Scientist: How does an antibody grip a largely helical surface where greasy side chains sit among charged ones? Burying the former pays, but stripping water from the latter costs. The target is a phage head-tail connector protein from Bacillaceae.

Its sequence is: MEVQQVKDILTIKNDKHDVYLTAVLPLFEEKIKKRANNRFLNKDGTEELPVDLQHTLAKWIEWDMNTKAGLESRRMGDVSYNYDNEMPDFVKRDIAPHRKLRFV

The starting antibody Fv is: VH: EVQLQQSGPELVKPGASVKMSCKASGYTSPTDSIHWNKQSHGKSLEWIGYIFPGFGQTGYNHKFKGKATLTVDKSSSTAYMDVRTLTSEDSAVYYCGRRQGPSTIYWGQGTTLTVSS VL: DVLMTQTPLSLPVSLGDQASISCRSSQTLLKYTSETLLEWYLQKPGQSPKLLIYKVSNRASGVPDRFSGSGSGTDFTLKISRVEAEDLGVYYCFQLSLSPSTFGGGTKLEIK

Modelled complex:
Amino acid sequence: MEVQQVKDILTIKNDKHDVYLTAVLPLFEEKIKKRANNRFLNKDGTEELPVDLQHTLAKWIEWDMNTKAGLESRRMGDVSYNYDNEMPDFVKRDIAPHRKLRFV
Amino acid sequence: EVQLQQSGPELVKPGASVKMSCKASGYTSPTDSIHWNKQSHGKSLEWIGYIFPGFGQTGYNHKFKGKATLTVDKSSSTAYMDVRTLTSEDSAVYYCGRRQGPSTIYWGQGTTLTVSS
Amino acid sequence: DVLMTQTPLSLPVSLGDQASISCRSSQTLLKYTSETLLEWYLQKPGQSPKLLIYKVSNRASGVPDRFSGSGSGTDFTLKISRVEAEDLGVYYCFQLSLSPSTFGGGTKLEIK
């Protein structure tokens, strides 16, 4: 998934977050693939998230950016979310239908 | 408008560890990233990794994974880099840089690390 | 890893000359963004690097308009239209589009 696709989904029209998006997009996408136990391979060997997970990834990034934009509220909220803060419940819920069972 | 003060020079023996600091004063943004770079004497810079202090997210150059550890103390606006199992090849100036969007980076003055037997 | 190759390694000039510095990446810098996060820095002796150009062609705040950046894909250029004494030092290109982020080897701009 590309940074421009995330910006299009979120209607971001400036470049203020490009360094952040470039850094976190591949990391969050990898977390989705690992949790799904699924690389989402195309026939040509490229990896591509299904469209609903592309929107989920963009919404996860939006949630994360809004949390970081309120740094003081995140600091106060860290006490209440510390053990579960890396992947929101809505992301986990959206991944669940895409999970693959592991076979030998 | 943002100033980064890095900790002072370090002279250490091989095999030891060192923890250097990078303290911000002035306005900081919630989406800032802090990048660390190494510059050996007379050479180019080498990117070590980043940390987003608001998120706790880190990313490392694979060359430095296991060698360098990036942390932050949000209450003091201080970023730290711990470099372990020091050798003479770790002797360098280490810079922190605080990025605020694509157009803005503030640099610390550098911390000189000398590893000598 | 993306290799950033700068040429020349040393660029002797007279004050007032035009200078041109090349940076070539070993692969295209467009993989994770529609815009290339390619930067140019100047480092003077004993100082931290200073950002001159961001996103290929945008001048950072306070950078004189005699500095210009251009390029696309794998080939990038920094030009200085009229070199001044304050422009002397080592120039680095840097990419942060692909992990790990990588610097070029540097180009020393010095008086002939």

Colleague: The structures and binding effects here are all model predictions and should not be taken as experimental results. H: and L: mark the antibody's heavy and light chains, each numbered sequentially, while residues without a prefix belong to the target. The starting design has no reliably predicted binding position.

Scientist: What does H:F52W+H:T58A+L:S97R do?

Colleague: It comes out behind the starting design in the prediction. It enlarges a ring and trims a threonine in CDR-H2, and adds a positive charge to CDR-L3. The antibody still cannot be placed with confidence, so contacts offer no explanation.

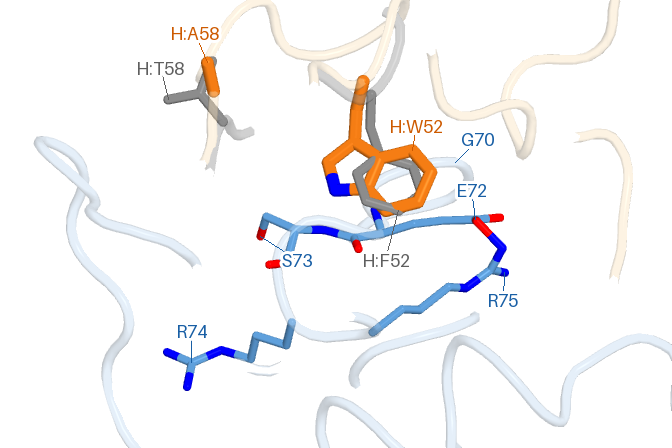
H:F52W and H:T58A near target E72, R74 and R75, with old side chains gray, new ones orange and target residues blue. The close-ups each come from a single predicted structure, whose polar contacts are dashed; the discussion ignores those that don't recur across predictions.

Scientist: And H:F55D+L:L37T?

Colleague: Predicted binding is weaker. Hydrophobic side chains in CDR-H2 and CDR-L1 become smaller and polar, but the docking remains uncertain and neither replacement can be singled out.

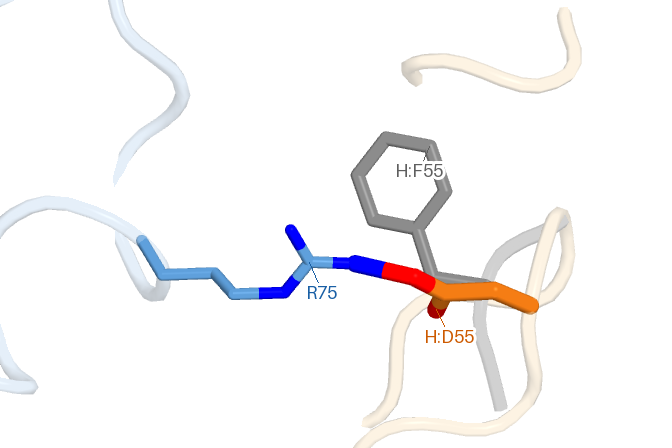
H:F55D with target R75.

Scientist: What about H:F52L+H:F55G?

Colleague: The predicted effect is negative. CDR-H2 loses both aromatic rings, which leaves less surface to bury, though there is no dependable complex to check that explanation against.

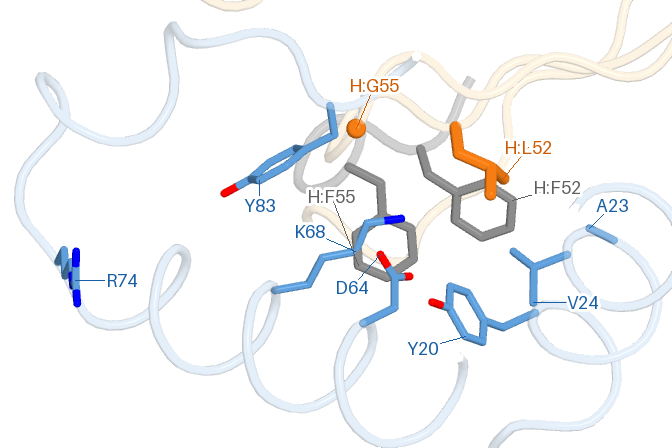
H:F52L and H:F55G among target residues including Y20, A23, V24 and K68.

Scientist: How does L:L30D fare?

Colleague: It is about level with the start in the prediction. An acid replaces a leucine in CDR-L1, and the binding position stays unresolved.

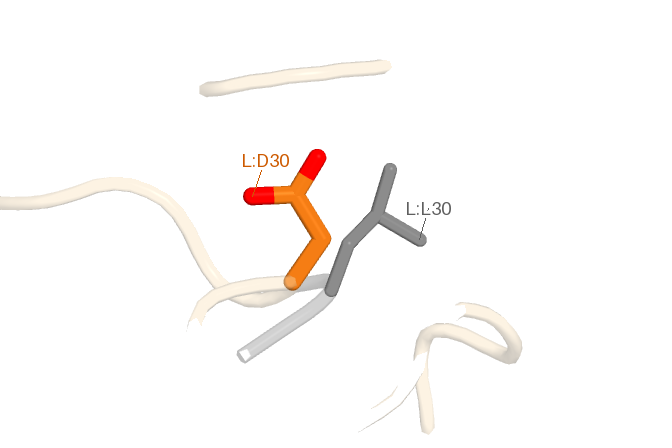
L:L30D, with no target residue near enough to draw.

Scientist: And L:L37R, in the same loop?

Colleague: That is predicted to impair binding. A compact hydrophobic side chain becomes long and charged, again without trustworthy contacts to tell us why it matters.

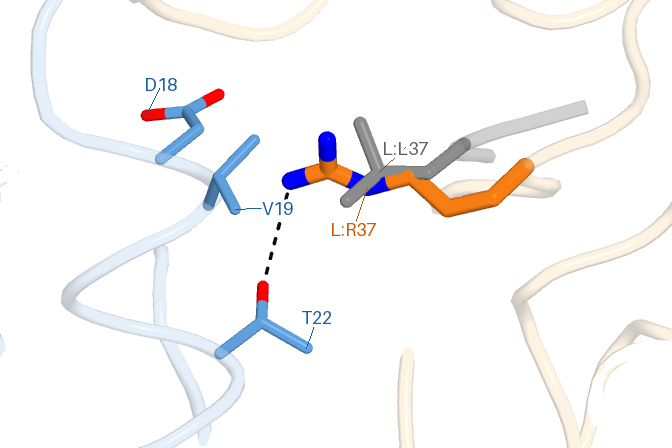
L:L37R with target D18, V19 and T22.

Scientist: What happens with H:T31N+H:S33N?

Colleague: This mutant comes out behind in the prediction. Amides replace small hydroxyl side chains in CDR-H1, and no clear interface forms. The start remains the best design so far.

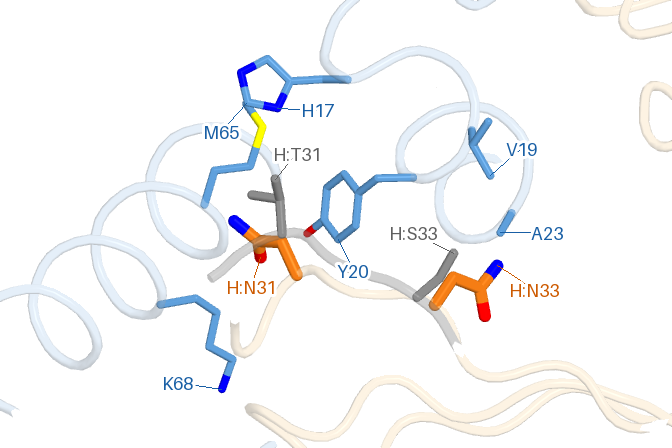
H:T31N and H:S33N near target H17, V19, Y20 and A23.

Scientist: How about H:F55Y+H:Q57L?

Colleague: Predicted binding is stronger, and the antibody now takes up a defined position. H:Y55 rests against Y20 and M65, while H:L57 meets Y20, V24 and Y83. Leucine plausibly suits that aromatic and aliphatic patch better than glutamine, whose amide needs hydrogen-bond partners when buried. The replacements arrive together, so they share the credit, and both carry forward.

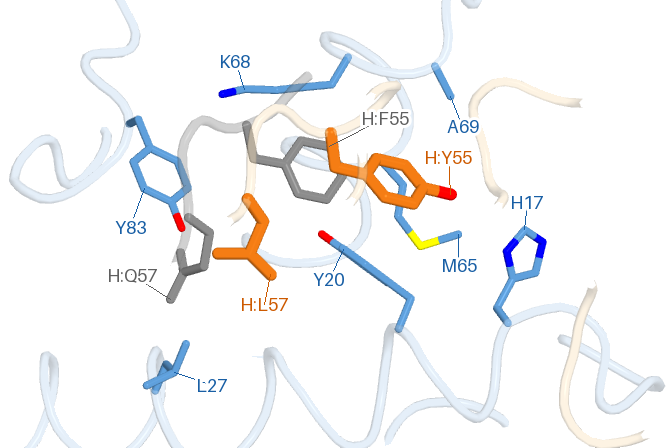
H:F55Y and H:Q57L with target residues including Y20, M65 and Y83.

Scientist: On that background, what does H:G101E do?

Colleague: The predicted effect is about neutral. The CDR-H3 glycine only grazes K16 and V19, and the glutamate ends up near D15, another acid. Meanwhile H:R99 and L:L37 gain contact with V19, so repulsion and extra packing may cancel. The glycine stays.

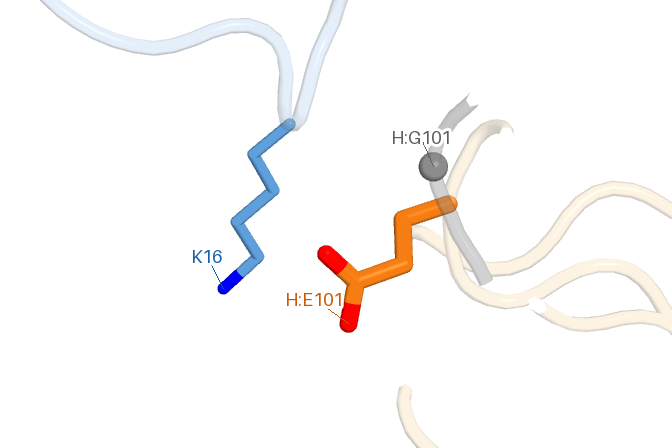
H:G101E with target K16.

Scientist: And H:G56N?

Colleague: It comes out ahead in the prediction and joins the best design so far. The local contacts do not explain this, since asparagine brushes Y83 as lightly as glycine does. Its neighbor H:Y55 does gain packing against K68, so the replacement may act through the shape of CDR-H2.

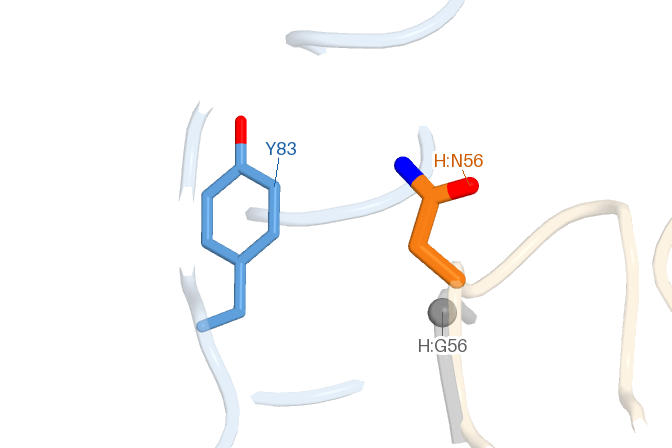
H:G56N with target Y83.

Scientist: What about H:F52V+H:G101V?

Colleague: Predicted binding is much weaker. H:F52 normally lies across V19, Y20 and A23, and H:G101 skims K16 and V19. With valines at both positions, the defined docking is lost. Valine may be too short to stand in for the ring, or may crowd the glycine's place, and this mutant cannot separate the two.

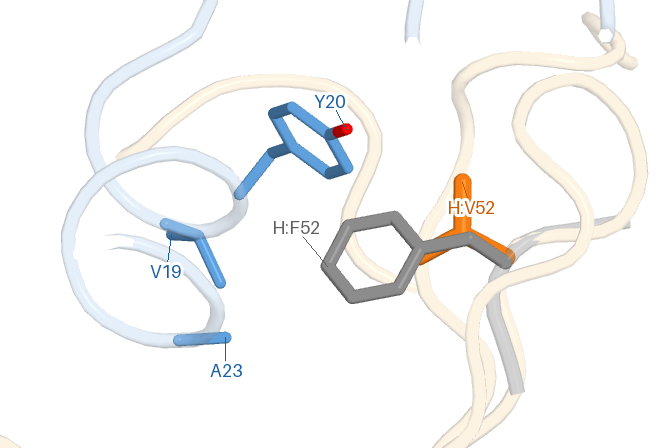
H:F52V with target V19, Y20 and A23.

Scientist: Back in CDR-L1, what does L:E35S do?

Colleague: It is predicted to improve binding greatly, and it is kept. The glutamate sits close to D18, negative against negative, whereas the small, neutral serine nestles against V3. The loop's contacts also change. L:Y32 gives up a backbone hydrogen bond with V3 and its contact with P26, and L:T33 leaves V3. In exchange, L:M30's predecessor L:L30 settles against E2, and the backbones of L:K31 and L:Y32 hydrogen-bond to E2. Removing the repulsion probably lets the loop fit better along the target's acidic N-terminal region.

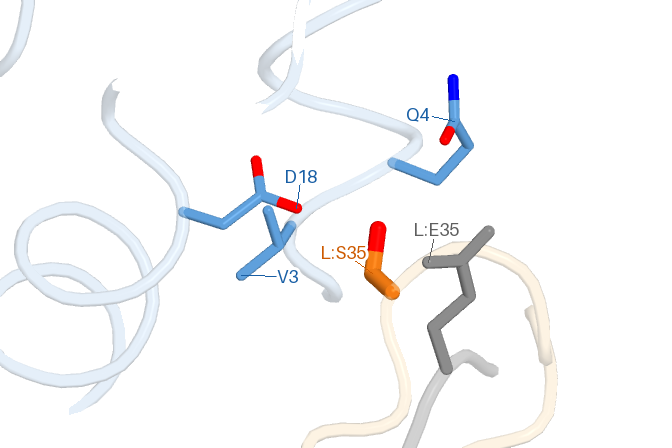
L:E35S with target V3, Q4 and D18.

Scientist: And H:G54T+H:Y55M+L:L30M?

Colleague: The predicted effect is positive. H:T54 reaches E72, where the glycine offered only a glancing touch on K68. H:M55 retains the tyrosine's packing on Y20, M65 and K68 and its backbone hydrogen bond to K68, and adds D64, perhaps because a flexible side chain follows the surface more closely. L:M30 lies against E2 as the leucine did.

Elsewhere, H:T31 gains a hydrogen bond to H17, H:P102 meets D18 and L:S34 meets Q4, while L:S35 loses V3. No single replacement can claim the gain, and all three enter the best design so far.

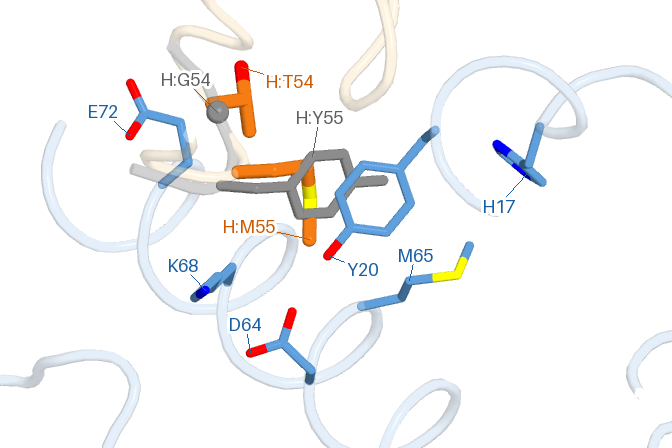
H:G54T and H:Y55M with target residues including Y20, D64, M65, K68 and E72.

Scientist: With K68 nearby, how does H:M55D fare?

Colleague: It comes out behind in the prediction. Aspartate forms a salt bridge with K68, touches Y83 and makes a backbone hydrogen bond to N85. But it also sits near the like-charged D64 and abandons methionine's packing on Y20 and M65. The antibody shifts, bringing H:P30 against K68 and E72 and giving H:Y50 a hydrogen bond to the A23 backbone, while H:T31 loses H17 and H:F52 loses V19. The salt bridge apparently cannot pay for the repulsion and lost packing, so methionine stays.

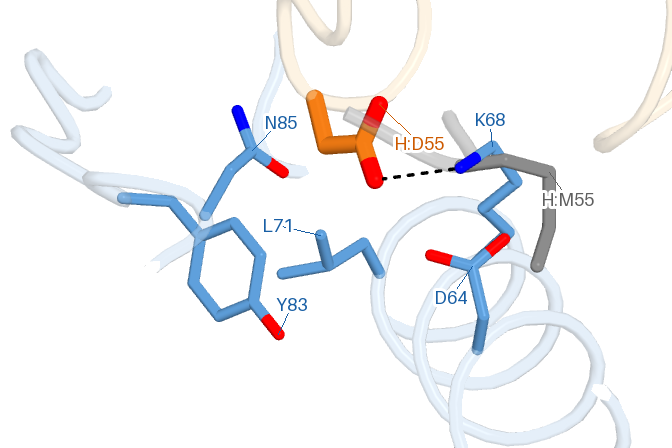
H:M55D with target D64, K68, L71, Y83 and N85.

Scientist: What about H:F52L+H:M55L+L:Y54K?

Colleague: This mutant falls far behind in the prediction, and its placement becomes unreliable. It alters both the ring on V19, Y20 and A23 and the methionine reaching from Y20 to K68. It also puts a charge at a framework position in light contact with D15. Leucine preserves hydrophobic character but not shape, which may matter, though the blame cannot be divided.

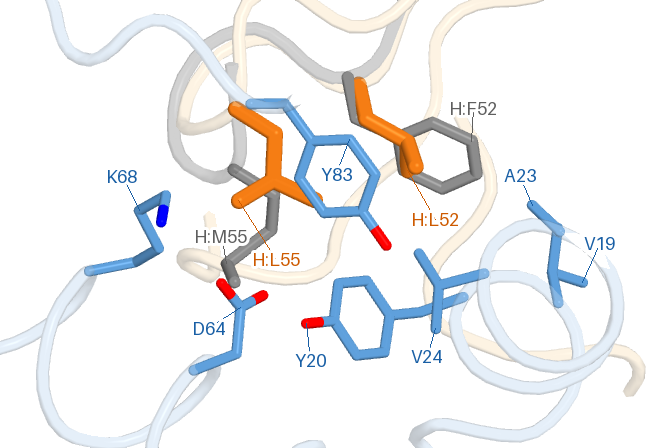
H:F52L and H:M55L with target residues including V19, Y20, A23, D64 and K68.

Scientist: And H:F52Q alone?

Colleague: The predicted effect is strongly negative. The phenylalanine's contacts with V19, Y20 and A23 give way to an unresolved complex. Here the loss traces to one position, and a polar amide seems a poor substitute for a flat, nonpolar face.

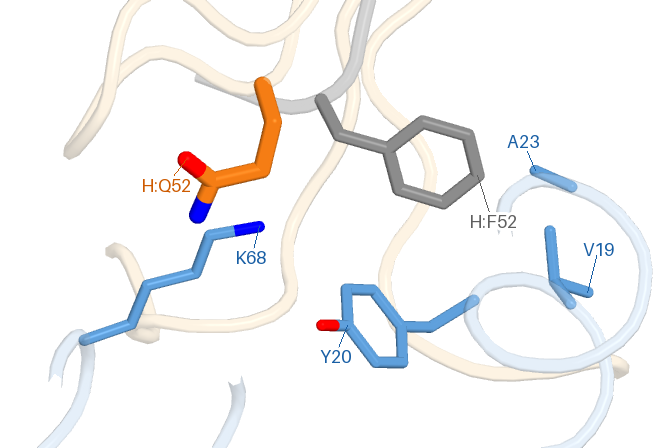
H:F52Q with target V19, Y20, A23 and K68.

Scientist: How does H:F52R compare?

Colleague: Predicted binding is far weaker than for the best design so far, again with no credible docking. Arginine has a flat end group, but V19, Y20 and A23 offer no acid to balance its charge. Every mutant that replaces H:F52 does worse, which suggests that both its shape and its nonpolar character count, although only glutamine and arginine are tested alone.

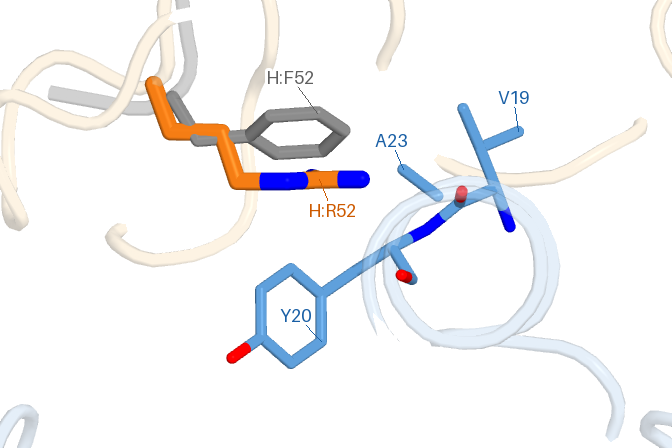
H:F52R with target V19, Y20 and A23.

Scientist: Which design is best overall?

Colleague: The one carrying H:G54T+H:F55M+H:G56N+H:Q57L+L:L30M+L:E35S. It comes out far ahead of the start in the prediction, with a confidently modelled interface.

Its sequence is: VH: EVQLQQSGPELVKPGASVKMSCKASGYTSPTDSIHWNKQSHGKSLEWIGYIFPTMNLTGYNHKFKGKATLTVDKSSSTAYMDVRTLTSEDSAVYYCGRRQGPSTIYWGQGTTLTVSS VL: DVLMTQTPLSLPVSLGDQASISCRSSQTLMKYTSSTLLEWYLQKPGQSPKLLIYKVSNRASGVPDRFSGSGSGTDFTLKISRVEAEDLGVYYCFQLSLSPSTFGGGTKLEIK

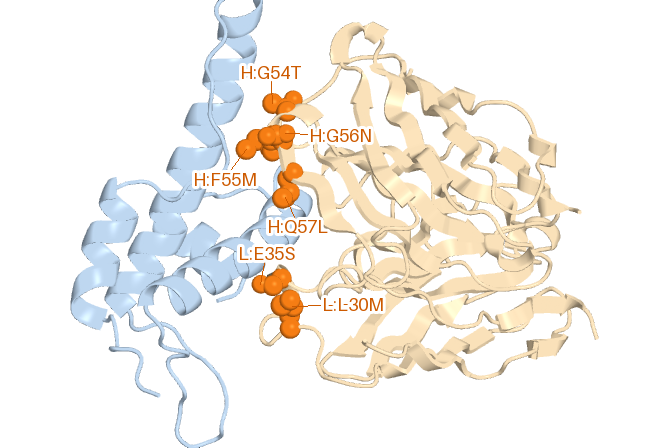
The whole final complex, with the target pale blue, the antibody pale orange and side chains that differ from the start as orange spheres.

Scientist: So what does this target want from a binder?

Colleague: The predictions favor hydrophobic cover around Y20. That means phenylalanine at H:52 across V19, Y20 and A23, methionine at H:55 reaching Y20, D64, M65 and K68, and leucine at H:57 on Y20 and V24. H:Y50 on A23 and L:L37 on V19 and T22 extend that cover. Asparagine at H:56 is favored too, possibly for loop shape.

Around that center, they favor small, neutral side chains and hydrogen bonds. H:T31 bonds to H17, H:T54 touches E72 and H:P102 rests on D15 and D18. CDR-L1 holds E2 and Q4 through L:S34, L:S35 and the backbones of L:K31 and L:Y32. A positive charge has a place at L:K55, which forms salt bridges with D15 and D18 despite the nearby K7.

They disfavor polar or charged substitutes for H:F52, arginine at L:37, and acids at L:35 or H:55, where D18 and D64 lie close. A salt bridge is a poor trade in these predictions when it costs the packing around Y20.